# Fitting a Minibinder to Canine NDUFAF3

A surface that mixes exposed backbone, greasy side chains and charges poses a compound problem: a partner must satisfy hydrogen bonds and bury hydrocarbon without stranding a charge. Canine NADH dehydrogenase [ubiquinone] 1 alpha subcomplex assembly factor 3 (NDUFAF3) presented such a site to a 79-residue minibinder. All structures and outcomes here were computed rather than measured, and real binding may differ.

Target sequence: MDVTPIIYANQNVITGYGKGKFFINDNIYLGSHIIFPNKIISYLNLNISNLENIIELLDETLDIVLIGTGKDHIFLPNEVKDNFLKRGFNLEHMSTGAVCRTYNILLYEGRNVCAALISL

Starting binder: MRKIRIVKVSKLDISLEELLELLKENLKYVKEESGENRLYMAEIGTYIVFFSKEDNKLYVVIFSKDNKTLANVVVEIED

Predicted complex (target, then binder):
């Protein structure tokens, strides 16, 4: 039984995280980022208090927005979640590690997903 | 042989024995790196497997080749 990596052509797959960085298709990205299947945005000052600012960067075709809240899962105020929903975006939040795992799975399933990741 | 203990089951539509055999035979491909966590997506036999390690936990999702979810589990690995 062989373990063979499955790579999507021309899409951003998260291959690692930790020590203040992300590995995306094995390239290194320092600090917090917003990852789309076909683009990557550096957002070094991303934190819980400024999450709503990312709404202007989101494509209206997204199926889901995943928020990685850092080392531990941090609950977001309902007002924040409601503001994303008012703009047409379904939002989920979990620890950054959980988002990395979930993003890859949703990408594999063909969903149009983005991951806004507070680095850890 | 490293001990494997299932900590959480969100879905398990294959036998426990088959899951444990798959993990036992493939854990050697999961690297141990302090502070950095790797995510793997691999074809293993008839399965499509996502696994990643964070701390002493392994997060495993298994799909059939027709993309049905067969397993979603968290296990602990004890040396």

Each trial altered the current lead, initially the starting binder. Replacements are always in the binder, and target residues are identified as such.

## The strand edge and the helix

Trial 1 made the replacement M41I in strand 2, where methionine paired its backbone with target I6 and touched target V13. The edited binder was predicted to bind more strongly and became the current lead. Isoleucine kept the pairing and packed on target I6 instead. Its branched side chain may have steadied the strand.

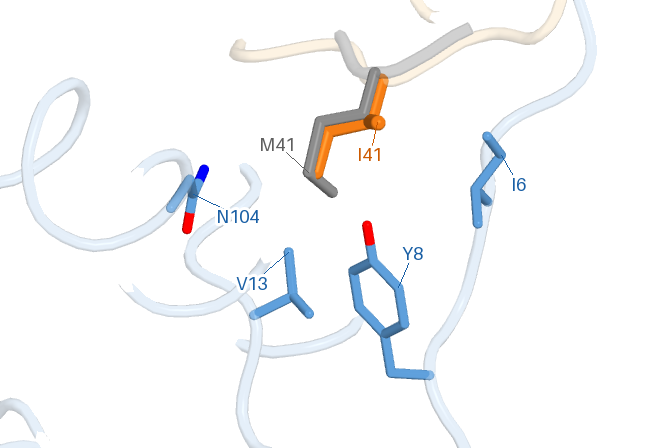
M41I beside target I6, Y8, V13 and N104, with the old side chain gray, the new one orange and target residues blue. The close-ups each come from a single predicted structure, whose polar contacts are dashed; a bond that most other predictions lack is treated as absent in the text.

Trial 2 combined E25D, at a helix position without steady contact, with A42D, where alanine lay against target V3. Once both were in the sequence, predicted affinity was far lower, and no reliable pose emerged. A carboxylate beside valine was a plausible cause, although A42D was not tested alone.

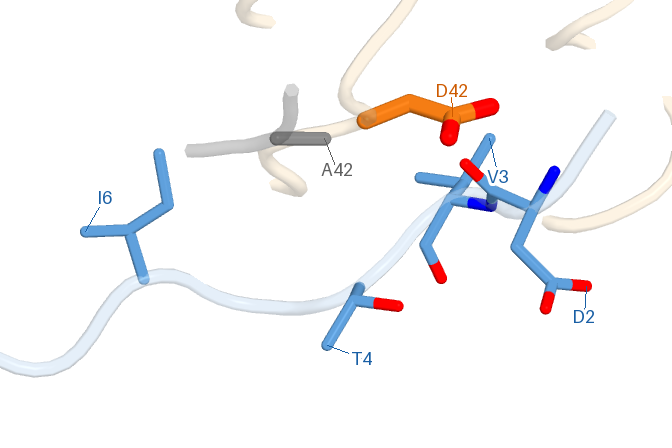
A42D laid onto the earlier design's pose, near target D2, V3, T4 and I6.

Trial 3 paired N26A with F63Y. The helix asparagine had touched target V3, and the strand 4 phenylalanine target I105, Y108 and E109. With these replacements, the binder was expected to bind more avidly, and both were carried forward. A26 made no steady contact, while Y63 gave up target I105 but hydrogen-bonded to target E109. The hydroxyl probably suited this polar rim, though either replacement could have contributed.

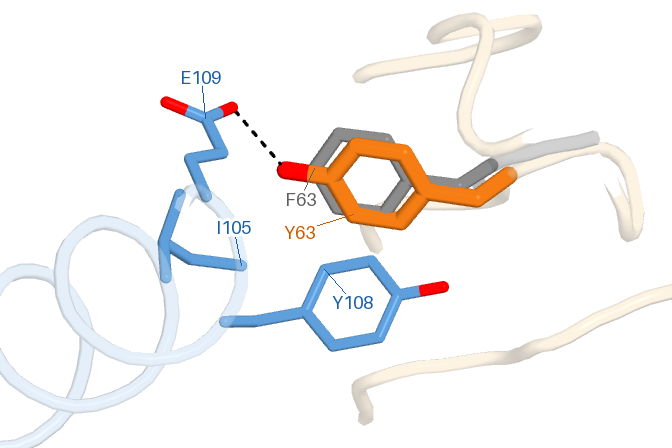
F63Y beside target I105, Y108 and E109.

Trial 4 introduced E25K and I44L. E25 now rested on target M1, and I44 on target M1 and V3. Swapped into the current lead, the pair barely altered predicted binding and was not kept. Both let go of target M1, while leucine retained target V3, suggesting a forgiving edge.

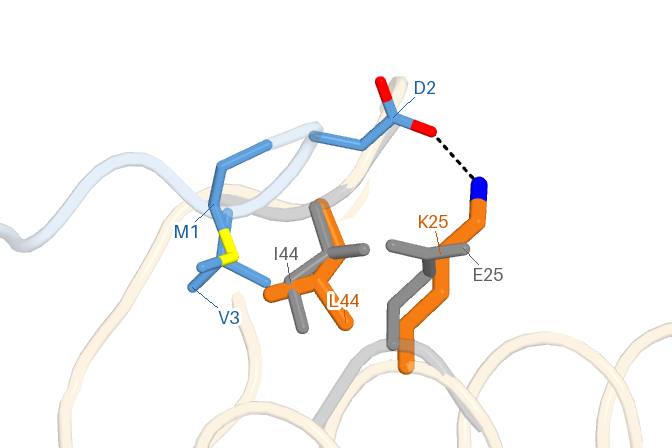
I44L and E25K near target M1, D2 and V3.

## The central strand and its neighbours

Trial 5 tested L39H. This strand 2 leucine paired its backbone with target T15 and nestled among target T15, G16, Y17, C100 and R101. Predicted binding under L39H was severely impaired. Histidine kept the pairing but traded target R101 for I14. A flat, polar ring apparently fitted this recess poorly.

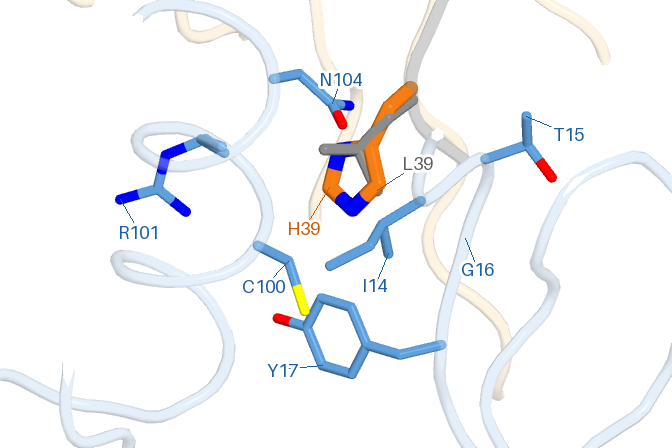
L39H among target I14, T15, G16, Y17, C100, R101 and N104.

Trial 6 combined R38E and V61I, whose original residues touched target F23 and I105, respectively. So edited, the binder was predicted to bind far less strongly. Glutamate left target F23, isoleucine stayed on target I105, and binder S34 and E36 lost their hold on target K19. Charge reversal or crowding could have been responsible.

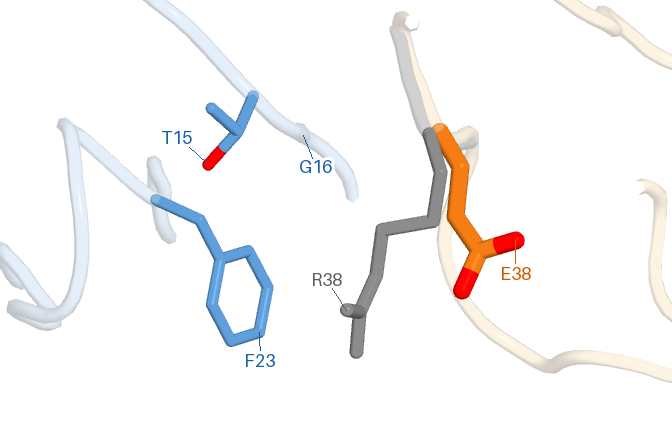
R38E near target T15, G16 and F23.

Trial 7 brought G35D, G45N and S52Q. Loop residue G35 had shared a backbone hydrogen bond with target K19, while G45 grazed target M1 and D2, and S52 grazed target R101. Once these were in place, expected affinity was lower. Q52 hydrogen-bonded to target Y17 and R101, but both S34 and D35 lost their bonds to target K19. The loop may have needed glycine's flexibility.

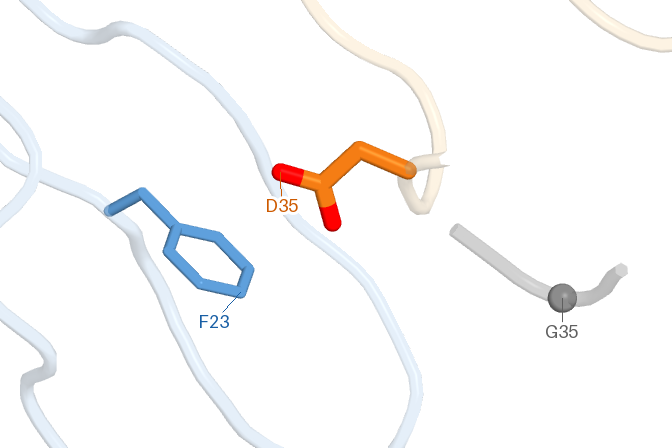
G35D near target F23, with the old binder laid onto the new pose.

Trial 8 made E36D, R38A and L39K. E36 had formed a salt bridge with target K21, E36 and R38 had touched target F23, and L39 had filled its recess. With all three, the modelled binder bound far less avidly and found no dependable pose. Burying lysine near target R101 was a likely liability, though not an isolated one.

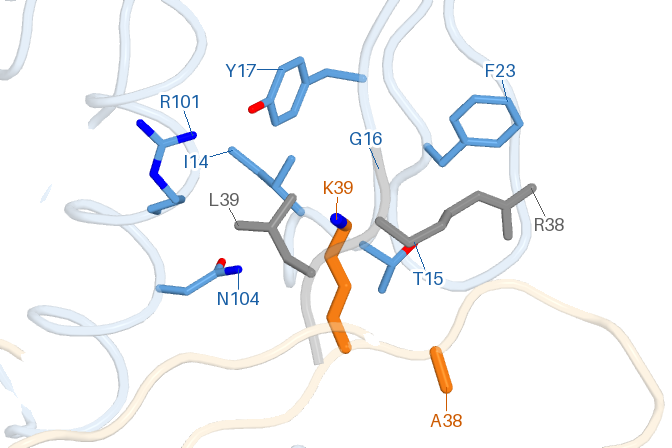
L39K and R38A with target I14, T15, G16, Y17, F23, R101 and N104.

Trial 9 coupled L39F, in the same recess, with E54N. The strand 3 glutamate had hydrogen-bonded to target Y17 and formed a salt bridge with target R101. Placed in the current lead, the pair sharply weakened predicted binding. Phenylalanine kept leucine's partners and added target I14, but asparagine lost both polar links. Ring bulk, the missing charge, or both could explain the decline.

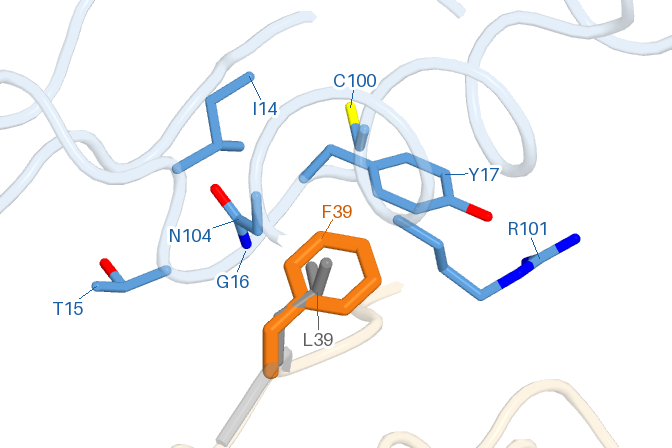
L39F among target I14, T15, G16, Y17, C100, R101 and N104.

## The helix-facing sheet and the periphery

Trial 10 combined I44L, beside target M1 and V3, with E54L and Y63M, at residues that had bonded to target Y17 and R101 and to target E109, respectively. Computed binding was greatly impaired. L44 kept its contacts, but neither L54 nor M63 could supply those bonds, and binder N67 lost its hydrogen bond to target Y108. Hydrophobic contact seemed a poor substitute for polar pairing.

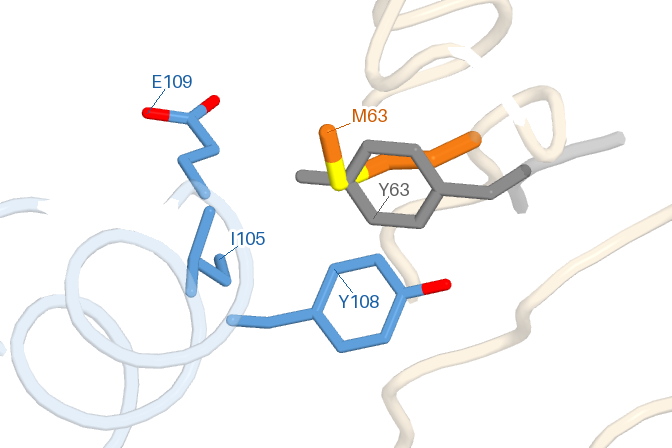
Y63M beside target I105, Y108 and E109.

Trial 11 introduced Y29H, G45A and Y59R. Y29 had covered target V3 and P5, G45 had skimmed target M1 and D2, and Y59 had leaned on target R101. The edited binder was predicted to bind far less strongly. Histidine shifted to target M1, alanine made no steady contact, and R59 sat close to target R101. Repulsion between the arginines probably compounded the lost packing.

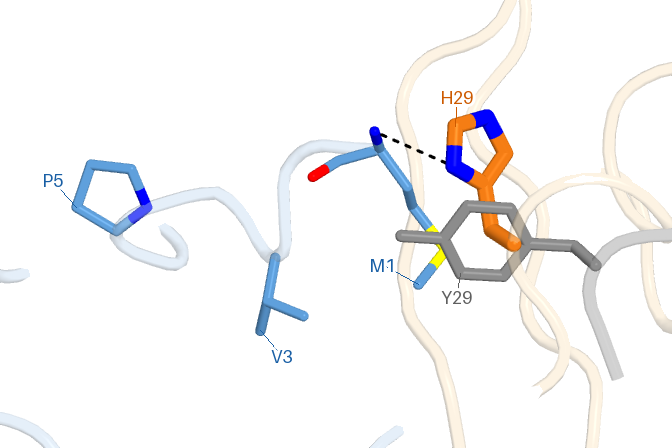
Y29H near target M1, V3 and P5.

Trial 12 made D13E at a loop position with no steady target contact. Afterwards, predicted affinity was essentially unchanged, and the replacement was dropped. Glutamate likewise made no lasting contact.

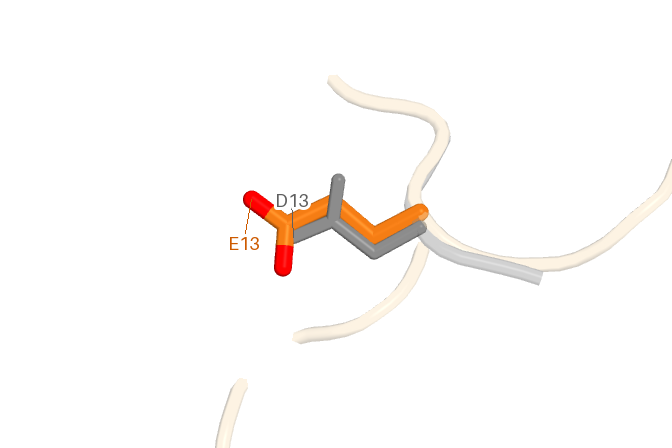
D13E, with no target residue close enough to draw.

Trial 13 joined E25M, R38L and Y63R, where the old residues touched target M1, F23, and Y108 and E109, respectively. With these, the binder was expected to bind about as before, so the current lead stayed. M25 spread across target M1, D2 and V3, leucine left target F23, and R63 exchanged packing on target Y108 for a salt bridge to target E109. Gains and losses may have cancelled.

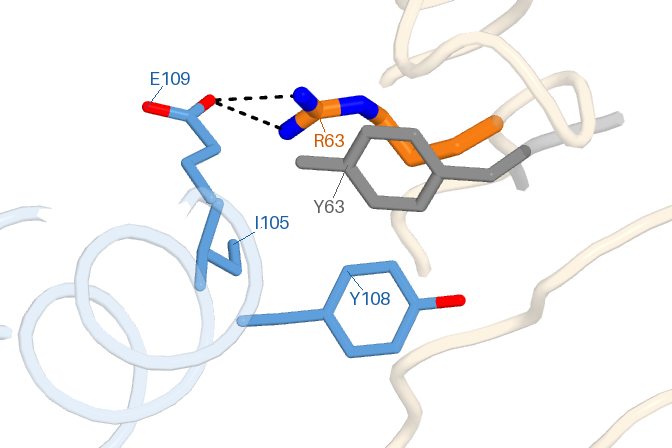
Y63R beside target I105, Y108 and E109.

Trial 14 made S34R, I48L and F50Y. The backbone of S34 had bonded to target K19. In strand 3, I48 had touched target I6 and Y108, and F50 target N104, I105 and Y108. Swapped in, the set impaired predicted binding. R34 and Y50 kept their predecessors' contacts, but L48 and I41 lost target I6, suggesting looser hydrophobic packing.

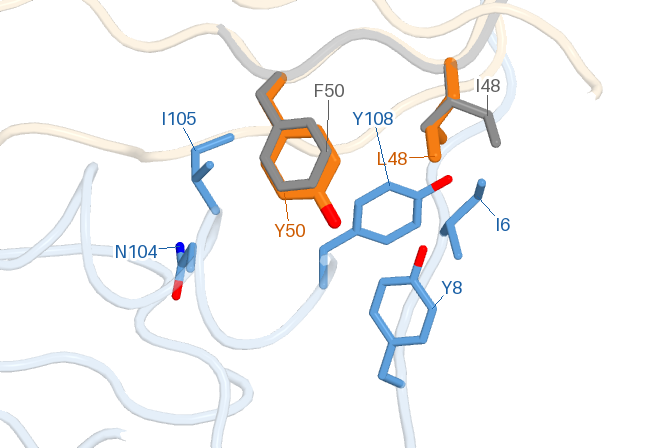
F50Y and I48L with target I6, Y8, N104, I105 and Y108.

Trial 15 paired F50Y with I48M at those same strand 3 positions. Modelled binding was severely impaired. Methionine held target I6 but lost Y108, and the backbone bonds to target T4 and I6 disappeared. Neither substitute for I48 bridged both partners, although the tyrosine hydroxyl common to both trials might also have been costly.

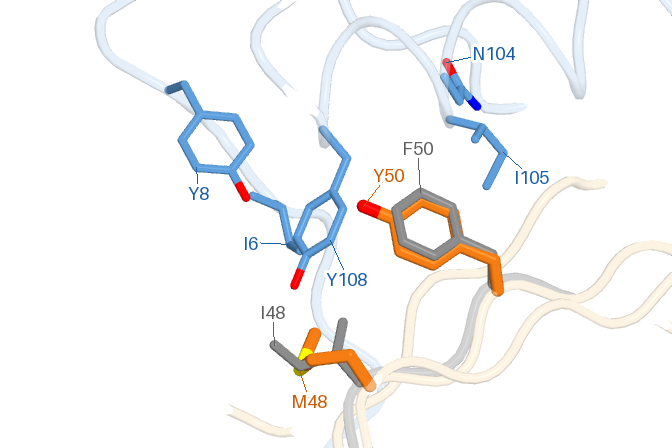
F50Y and I48M with target I6, Y8, N104, I105 and Y108.

## The target's N-terminal segment

Trial 16 reversed an earlier replacement with I41M. Isoleucine by now touched target I6 and Y8. The edited binder was predicted to bind about as strongly, and I41 stayed. Methionine preserved the backbone pairing and also reached target Y108, so isoleucine's earlier advantage may have depended on its surroundings.

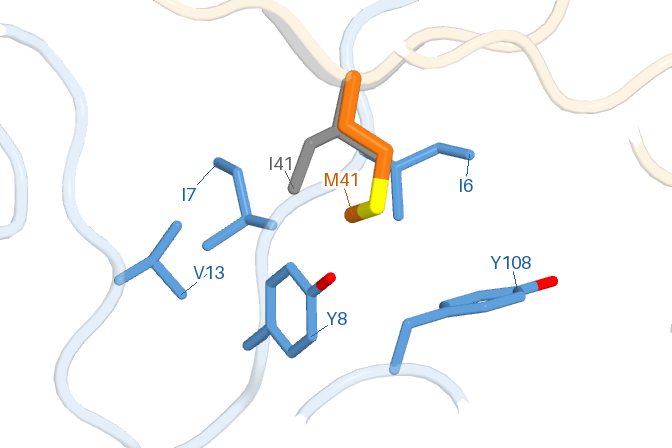
I41M near target I6, I7, Y8, V13 and Y108.

Trial 17 combined K28D, E43Q and T69M. K28 had no steady contact, E43 paired its backbone with target T4 and touched target I6, and T69 brushed target E109. Once these were in the sequence, predicted affinity was higher, and all three entered the current lead. Q43 kept only the backbone bond, and the other two gained nothing. The contacts did not explain the improvement.

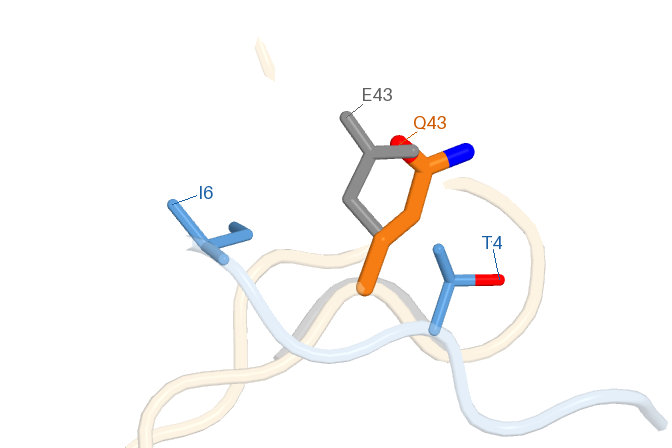
E43Q beside target T4 and I6.

Trial 18 tried E25D, R38T and S52D. E25 rested on target M1, R38 now only grazed target T15 and G16, and S52 grazed target R101. With these, the binder was expected to bind much as before, and none was retained. T38 remained marginal, D25 hydrogen-bonded to the backbone of target M1, and D52 formed a salt bridge with target R101. Shedding water may have offset the new bonds. Tolerance of E25D here also pointed toward A42D as the problem in trial 2.

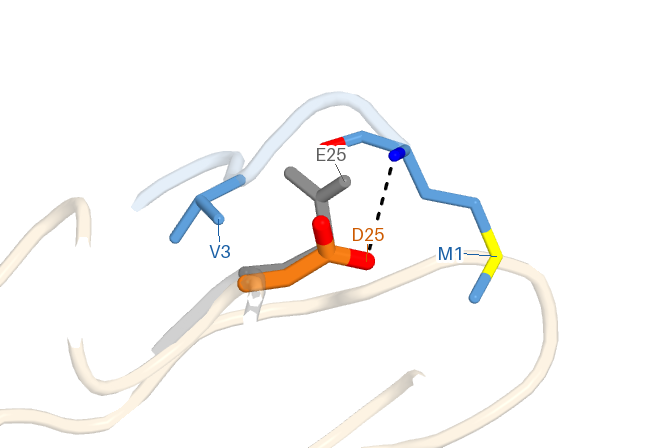
E25D near target M1 and V3.

Trial 19 tested E25A, shortening the side chain that rested on target M1. Predicted binding was preserved, and the current lead stood. Alanine only brushed target M1 and V3, suggesting that this position contributed little.

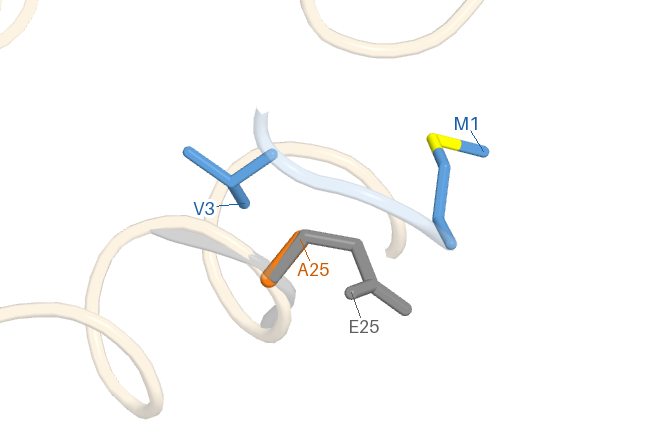
E25A near target M1 and V3.

## What the target asks of a binder

The best design came from trial 17 and carried N26A, K28D, M41I, E43Q, F63Y and T69M. It was predicted to bind far better than the starting binder, with a confidently modelled interface.

Final binder: MRKIRIVKVSKLDISLEELLELLKEALDYVKEESGENRLYIAQIGTYIVFFSKEDNKLYVVIYSKDNKMLANVVVEIED

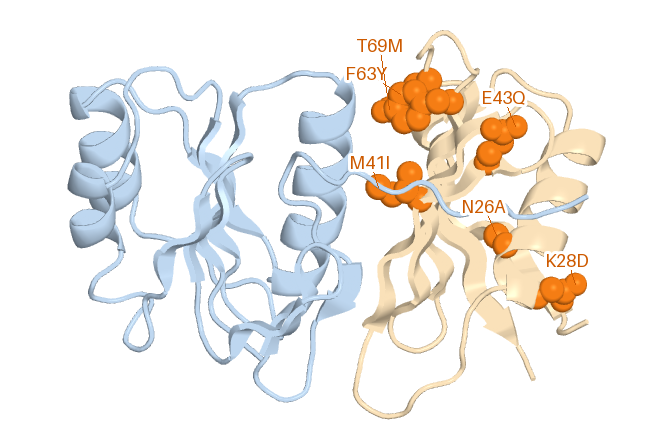
The final complex, with the target pale blue, the binder pale orange and side chains that differ from the start as orange spheres.

The predictions favored a strand whose positions 37, 39, 41 and 43 paired with the backbone of target Y17, T15, I6 and T4. They favored leucine in the recess at 39, isoleucine or methionine at 41, and I48 and F50 against target Y108. Around this core, the favored designs kept Y29 on target V3, E36 opposite target K21, and E54 bonded to target Y17 and R101. Position 63 appeared to need a polar partner for target E109, either tyrosine or arginine.

The models argued against rings or charges at 39, an acid at 42, a positive charge facing target R101, and loss of glycine at 35, although most of that evidence came from combined replacements. Positions 13 and 25 appeared permissive, and extra contacts alone did not ensure better predicted binding.